The target was a polyhydroxyalkanoic acid system protein from Gammaproteobacteria, or possibly one domain of it.

Target sequence: MRIEREHTLGRDEARKRVERLATSLKGQFDLESRWEGDQLRVSGRGLSGALSVGDDRVNLDLQLGLALSFMESSIRSAIESEMDKQLA

Its binding site was largely helical. F29, L66, A67, L68, F70, M71, I75 and A78 offered hydrophobic surface, accompanied by G27 and the polar Q28, S73 and S74. Loops contributed D30, R45, G46 and G65. The binder was a nanobody of 120 residues, numbered here sequentially along the chain.

Starting sequence: EVQLVESGGGLVQPGRSLTLSCAASGFTSSNGLDGWYRQAPGKQRELVAAILNTVTDYIDSVRGRFTISRDNAKNSIYLQMNSLRPEDTALYYCARKDDLDGLPGEDPYWGQGTQVTVSS

In silico complex, binder last:
């Protein structure tokens, strides 16, 4: 799945917000995270991908394992809600 | 030894409600994917509802009628079934899948099933 959000935070603050987002996603989905340049790589139980942090937007690209494919819309909604909260 | 034991099935009239329960024991963790499946005679077992932490989802034919929930303190998973229809008649199974990476050939843990029959 792909999710994009615009922001006016600047890159440094956006990186801090993305770290908080990753902490929340770890609690919800048991995801681990690691920075690789301007991307925060995430991986865990049936989910993997990256959060890309730009000057004016954040992109999430997340791949779901087969066990979670039927829940994709609900997982998307939960992540979108959390991104809206953290990047506000 | 891990075990899932379903209960709460029965014979009910259309439009009535049932609550299915699934007691989980022997698991070292409760942060897997829990689900309810059903199998009608001559059909393949189908996923009905699933829960991962706080995120739930349902097949379209039960959305708005069925609610899955989990009580980690009681090691139990529930399926509240409202507005039951004859087409909901099936053997209902509880399942827990600990490995969500979608690895080929690894099945969830299954219970023995509880029969739900919706008939006039």
């Amino acid at each position: 799945m792909r999710i994009e959000r615009e922001h006016t935070l600047g890159r440094d603050e956006a990186r801090k917000r993305v770290e908080r987002l990753a902490t929340s996603l770890k609690g919800q989905f048991d995801l681990e995270s690691r920075w690789e340049g301007d991307q925060l790589r995430v991986s865990g139980r049936g989910l993997s991908g990256a959060l890309s942090v730009g000057d004016d937007r954040v992109n999430l690209d997340l791949q779901l394992g087969l066990a979670l494919s039927f829940m994709e819309s609900s997982i998307r909604s939960a992540i979108e809600s959390e991104m809206d909260k953290q990047l506000a | 030894e891990v075990q899932l034991v379903e209960s709460g099935g029965g014979l009910v009239q259309p439009g009535r409600s049932l609550t299915l329960s699934c007691a989980a024991s022997g698991f070292t963790s409760s942060n897997g994917l829990d689900g309810w499946y059903r199998q009608a005679p001559g059909k393949q077992r189908e996923l009905v509802a699933a829960i991962l932490n706080t995120v739930t989802d349902y097949i379209d034919s039960v959305r708005g009628r069925f609610t899955i929930s989990r009580d980690n303190a009681k090691n139990s998973i529930y399926l509240q079934m409202n507005s039951l229809r004859p087409e909901d008649t099936a053997l209902y199974y509880c399942a827990r899948k600990d490995d969500l990476d979608g690895l080929p050939g690894e099945d969830p843990y299954w219970g023995q099933g509880t029969q739900v029959t919706v008939s006039s």

In CDR2, L52 and V55 lay against target F29 and M71, while A50 and D57 met target F70 and M71. Framework L47 also touched F70, and L33 in CDR1 covered target A67 and L68. CDR3 reached the target loop at R45 and G46. Every structure and binding outcome described here came from computation, with no experiment behind it.

In round 1, variant D98G/L100T was predicted to be strongly affinity-lowering relative to the start. In CDR3, D98 had made a backbone hydrogen bond to target R45, and L100 had leaned on the same arginine. Glycine may have loosened the loop, and threonine offered less nonpolar surface, but the variant could not be placed reliably, so its contacts were unknown.

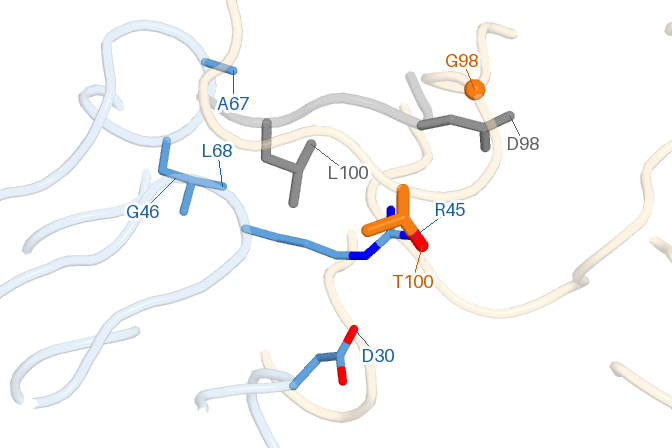
D98G/L100T is overlaid on the earlier pose near target R45, G46 and L68, with old side chains gray, new ones orange and target residues blue. Throughout, dashed lines are the polar contacts of just the one model drawn; the text goes by what most predictions agree on, which may be fewer bonds.

In round 2, the N31E/V55T variant lost predicted affinity against the start. N31 in CDR1 had only grazed target D30 and R45, whereas V55 had nestled among target F29, M71, S74 and I75. No dependable pose emerged. Threonine has valine's shape but might have brought a hydroxyl into greasy surroundings, and glutamate might have been repelled by D30.

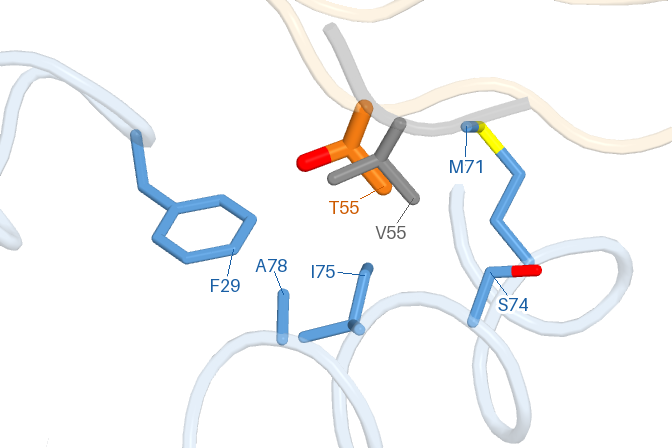
V55T is shown among target F29, M71, S74, I75 and A78.

The binder with N53D/D57L, in round 3, was expected to bind far less avidly than the start. Both CDR2 residues had made hydrogen bonds, N53 to the backbone of target Q28 and D57 to target S74. Aspartate lacks asparagine's amide donor, and leucine's side chain cannot hydrogen-bond at all. Either loss could have mattered, though the new arrangement was uncertain.

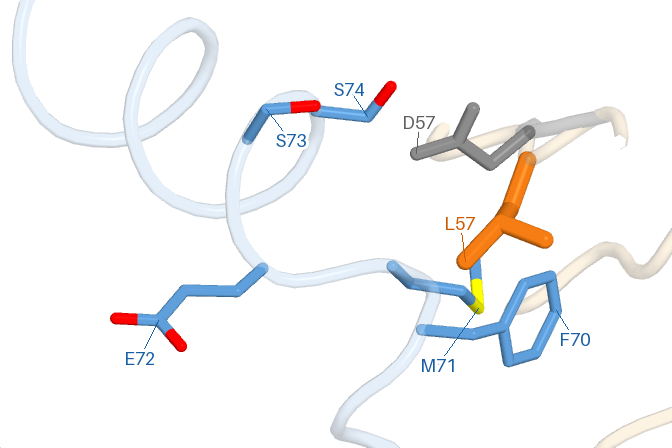
D57L is laid onto the earlier pose beside target F70, M71 and S74.

What D57P/D101E did to modelled binding in round 4 was reduce it sharply from the starting level. Proline removed the group that had bonded to target S74 and constrained the backbone. Glutamate lengthened the CDR3 side chain that had reached the backbone of target G46, perhaps overshooting it. Without a trustworthy model of the complex, both explanations remained inferences.

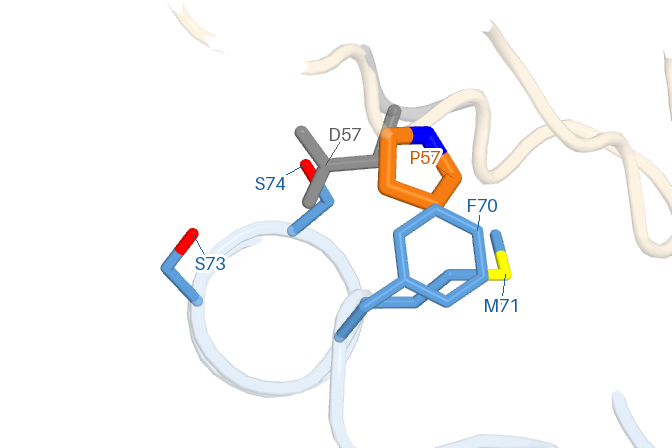
D57P is superimposed on the earlier pose with target F70, M71, S73 and S74.

Following D101L/G102V in round 5, the target was predicted to be bound far worse than by the start. Leucine could not reproduce the aspartate's hydrogen bond to target G46. G102 had scarcely brushed target L66, but glycine allows backbone angles that valine resists, so CDR3 may also have changed shape. Where the altered loop lay was unresolved.

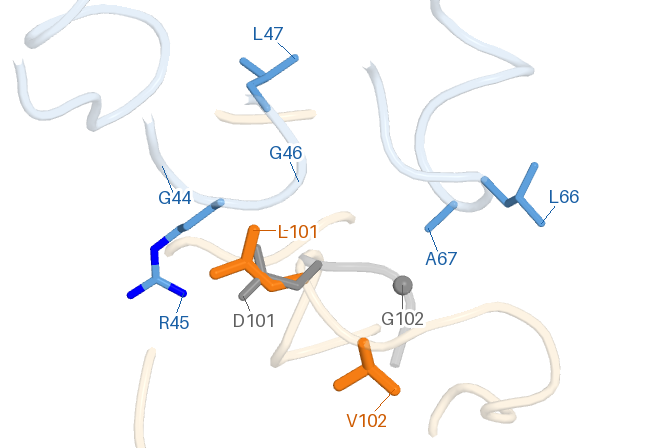
D101L/G102V is drawn with target R45, G46, L66 and A67.

In round 6, variant L33F/A50F was computed to be strongly affinity-lowering, leaving the start as the best design so far. L33 had rested on target A67 and L68, and A50 on target F70 and M71. Phenylalanine suited that chemistry, but a hydrophobic side chain also needs room. Crowding was a plausible cause, although no firm pose was available to show a clash.

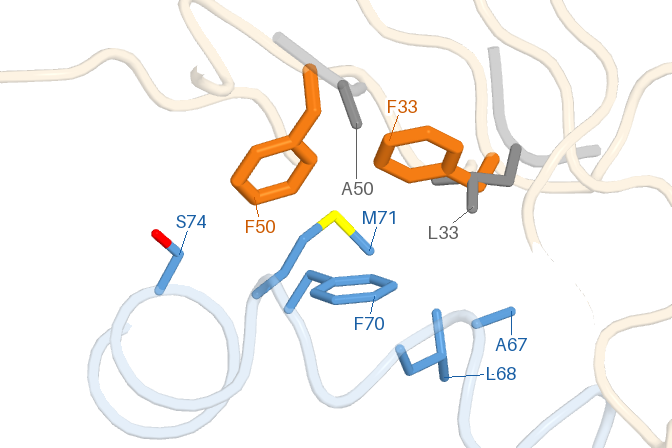
L33F/A50F appears alongside target A67, L68, F70, M71 and S74.

In round 7, the L33R/L52I variant lost much of the start's predicted affinity and had no well-defined placement. Arginine put a charge at a position that had faced nonpolar target A67 and L68. Isoleucine kept position 52 hydrophobic but moved its branch toward the backbone, which could have disturbed the fit against target F29, L68 and M71.

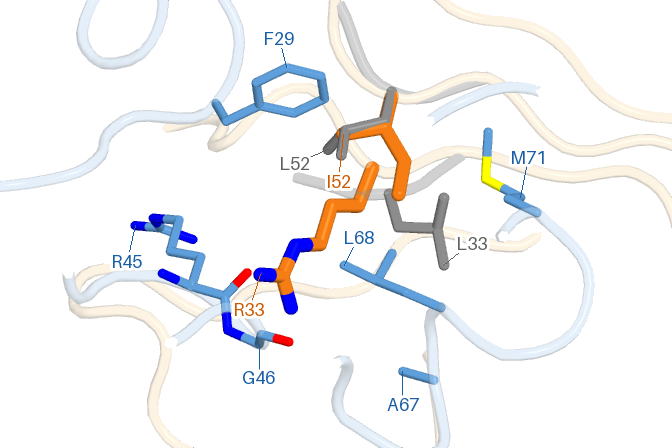
L33R/L52I is overlaid on the earlier pose near target F29, A67, L68 and M71.

The binder with G32K/D101P, in round 8, was expected to bind much less avidly than the start. G32 in CDR1 had made only glancing contact with target R45, and lysine could have set one positive charge beside another. Proline removed the side chain that had bonded to target G46 and probably stiffened CDR3. The modelled complex was too uncertain to confirm either effect.

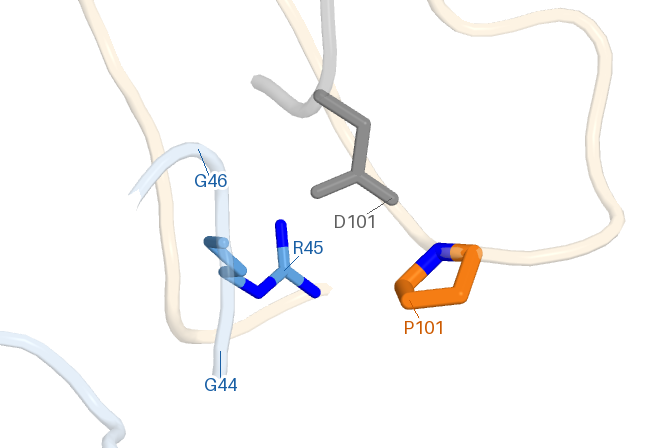
D101P is laid onto the earlier pose beside target G44, R45 and G46.

What T54S/D101G did to predicted binding in round 9 was reduce it relative to the start. T54 in CDR2 had hardly touched target Q28, and serine trimmed away only a methyl group. Glycine deleted the carboxylate that had engaged target G46, a plausible cost, but the paired substitutions and an unsettled pose prevented assigning the loss to it.

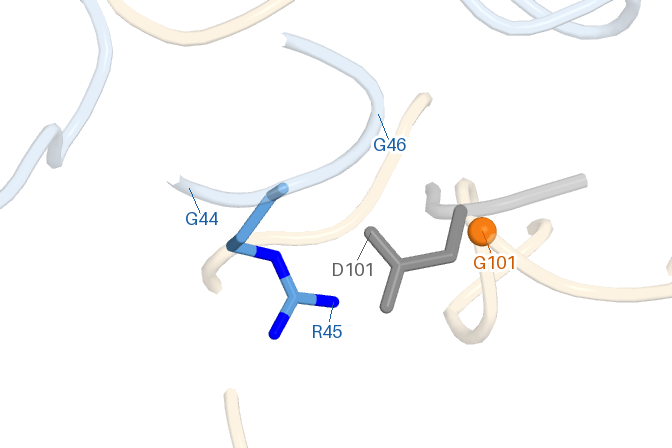
D101G is shown with target G44, R45 and G46.

Following N53S/L100D in round 10, the target was expected to be bound far worse than by the start. Serine may have been too short to reach the backbone of target Q28 as N53 had. Aspartate might in principle have paired with target R45, but L100 had met that residue through packing, which an opposite charge need not replace. No new contacts could be read with confidence.

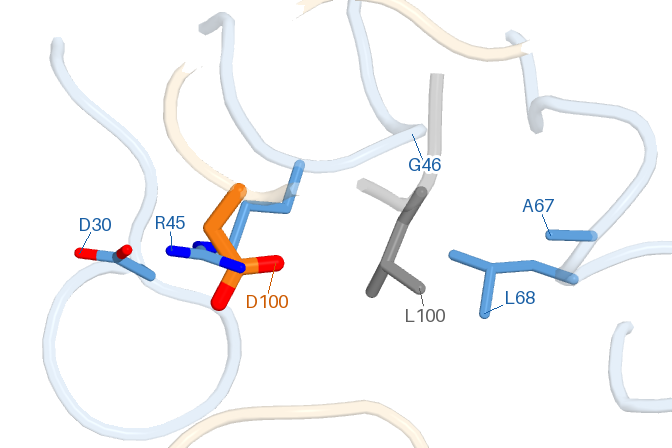
L100D is superimposed on the earlier pose near target D30, R45, A67 and L68.

In round 11, variant D57I/L100F was predicted to be strongly affinity-lowering against the start. Isoleucine, like leucine and proline before it, left position 57 without a polar side chain for target S74, and the nearby hydrophobic F70 and M71 apparently did not rescue the variant. Phenylalanine may also have fitted target R45 less well than leucine, though the binder's position was unclear.

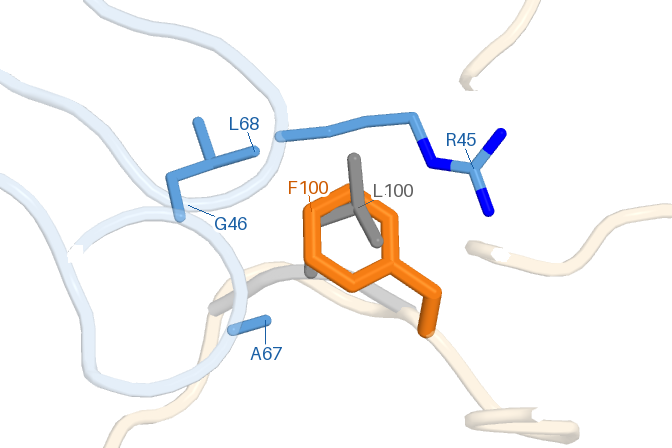
L100F is drawn beside target R45, G46, A67 and L68.

In round 12, the L52Y/L100Q variant lost computed affinity relative to the start. Tyrosine brought a larger, hydroxyl-bearing ring to where L52 had fitted against target F29, L68 and M71, and glutamine made the partner of target R45 more polar. Poorer packing at either place was a reasonable inference, unsupported by any reliable pose.

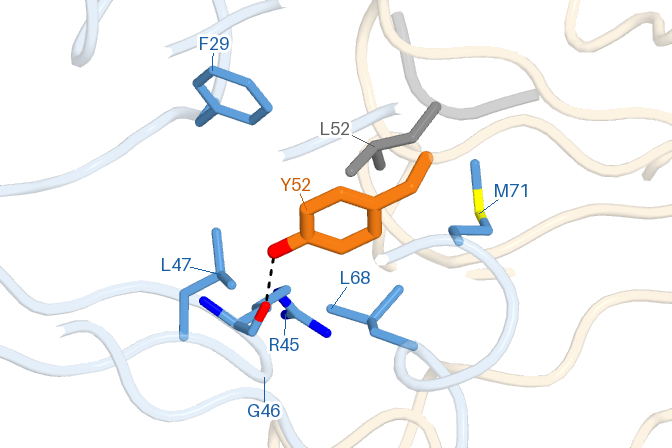
L52Y appears among target F29, R45, L68 and M71.

The binder with K97E/D98E, in round 13, was expected to bind less avidly than the start. K97 in CDR3 had lain against target A67, and D98 had made a backbone hydrogen bond to target R45, which glutamate could in principle retain. The old contacts explained little, and the new ones were undetermined. Reversing a charge in an already acidic loop may have altered its shape.

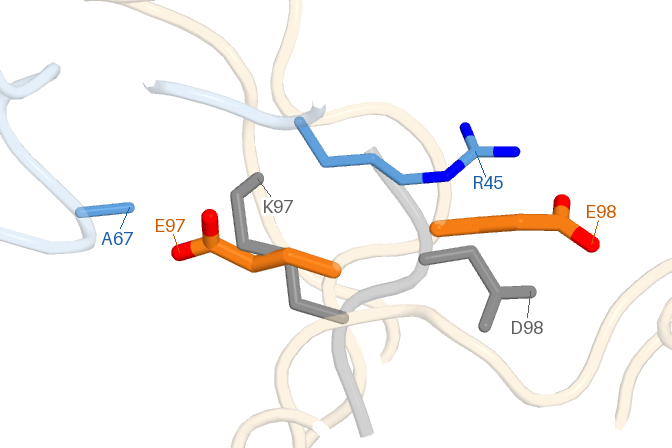
K97E/D98E is shown with target R45 and A67.

What N31K/V55S did to modelled binding in round 14 was reduce it greatly, so the start remained the best design so far. Serine was smaller and more polar than the valine that had contacted target F29, M71 and I75, and lysine introduced a positive charge near target R45. No convincing pose resulted, but this round and round 2 were both consistent with a need for nonpolar surface at position 55.

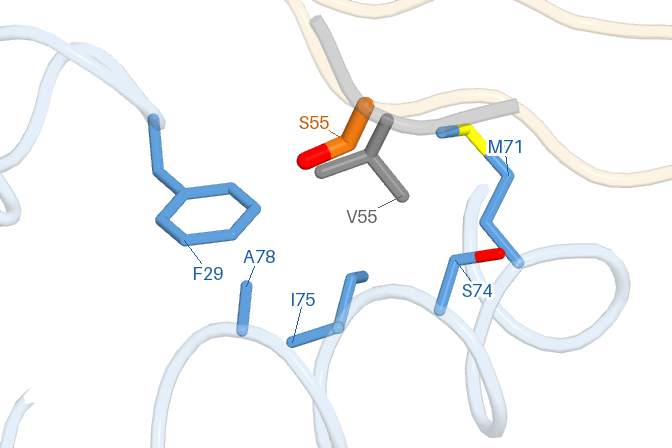
V55S is drawn among target F29, M71, S74, I75 and A78.

Following D57N/L103P in round 15, the target was predicted to be bound better than by the start, and both substitutions were carried forward. D57 had hydrogen-bonded to target S74 and touched F70 and M71. N57 stayed against F70 and bonded to its backbone, presumably using the amide donor that aspartate lacks. Position 103 in CDR3 had no persistent target contact before or after, though proline could have helped by shaping the loop, so neither substitution could take sole credit. Elsewhere, binder L33 exchanged target A67 and L68 for M71, while binder L52 lost touch with M71.

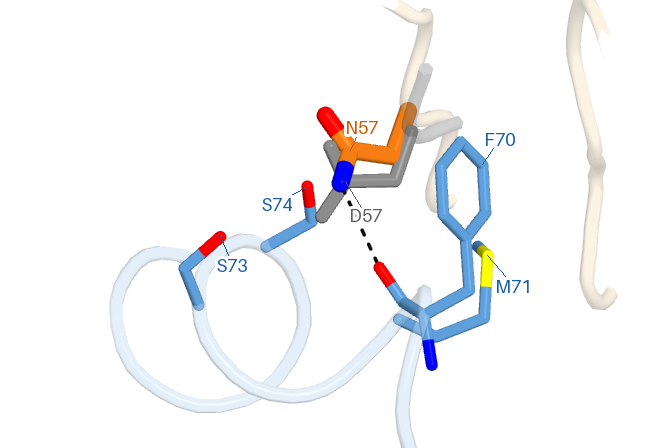
D57N is shown beside target F70, M71, S73 and S74.

In round 16, variant N31F/Y58T was computed to be strongly affinity-enhancing over the best design so far, the one bearing D57N/L103P, and both substitutions were kept. In that design, N31 had made a backbone hydrogen bond to target R45. F31 preserved it and added packing against target F29 and D30, plausibly extending the hydrophobic interface. Position 58 in CDR2 only skimmed target F70 as either tyrosine or threonine. Binder S29 gained a hydrogen bond to target R45 and binder L33 recovered target A67 and L68, while binder P104 left target L66. The contacts pointed toward F31, but no variant separated it from T58.

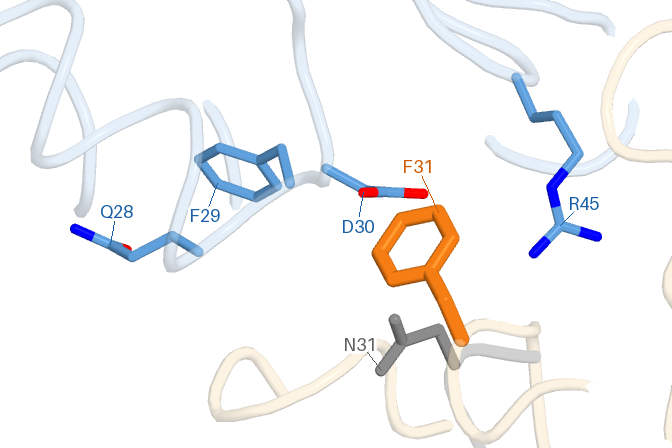
N31F is drawn with target Q28, F29, D30 and R45.

The best design overall carried N31F/D57N/Y58T/L103P. It was predicted to bind far better than the start, and its interface was modelled with confidence.

Final sequence: EVQLVESGGGLVQPGRSLTLSCAASGFTSSFGLDGWYRQAPGKQRELVAAILNTVTNTIDSVRGRFTISRDNAKNSIYLQMNSLRPEDTALYYCARKDDLDGPPGEDPYWGQGTQVTVSS

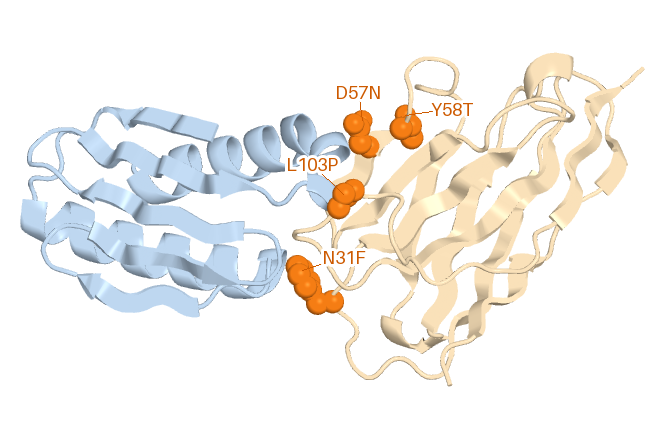
The whole final complex is shown with the target pale blue, the binder pale orange and the side chains that differ from the start as orange spheres.

For this target, the predictions favored closely fitted hydrophobic side chains over the helices. Binder F31, L52 and V55 gathered around target F29, binder L33 covered target A67, L68 and M71, and binder L47, A50 and I59 met target F70. They also favored amides at binder positions 53 and 57, which bonded to the target backbone at G27 and Q28, and at F70, respectively. Target R45 was held by hydrogen bonds from binder S29, F31 and D98 and by packing from L100. In the final CDR3, D101 and G102 paired backbone to backbone with target L66 and A67, and P103 and P104 rested on those same residues, suggesting that loop shape mattered there.

The predictions disfavored variants with polar or charged residues at binder positions 33, 55 or 100, aromatic rings at 33, 50, 52 or 100, nonpolar residues at 57, or replacements of N53, K97, D98, D101 or G102. Because every substitution was tried with a partner, these were tendencies of pairs. Together they favored nonpolar side chains of the right size, bordered by hydrogen-bond donors able to reach the target's backbone.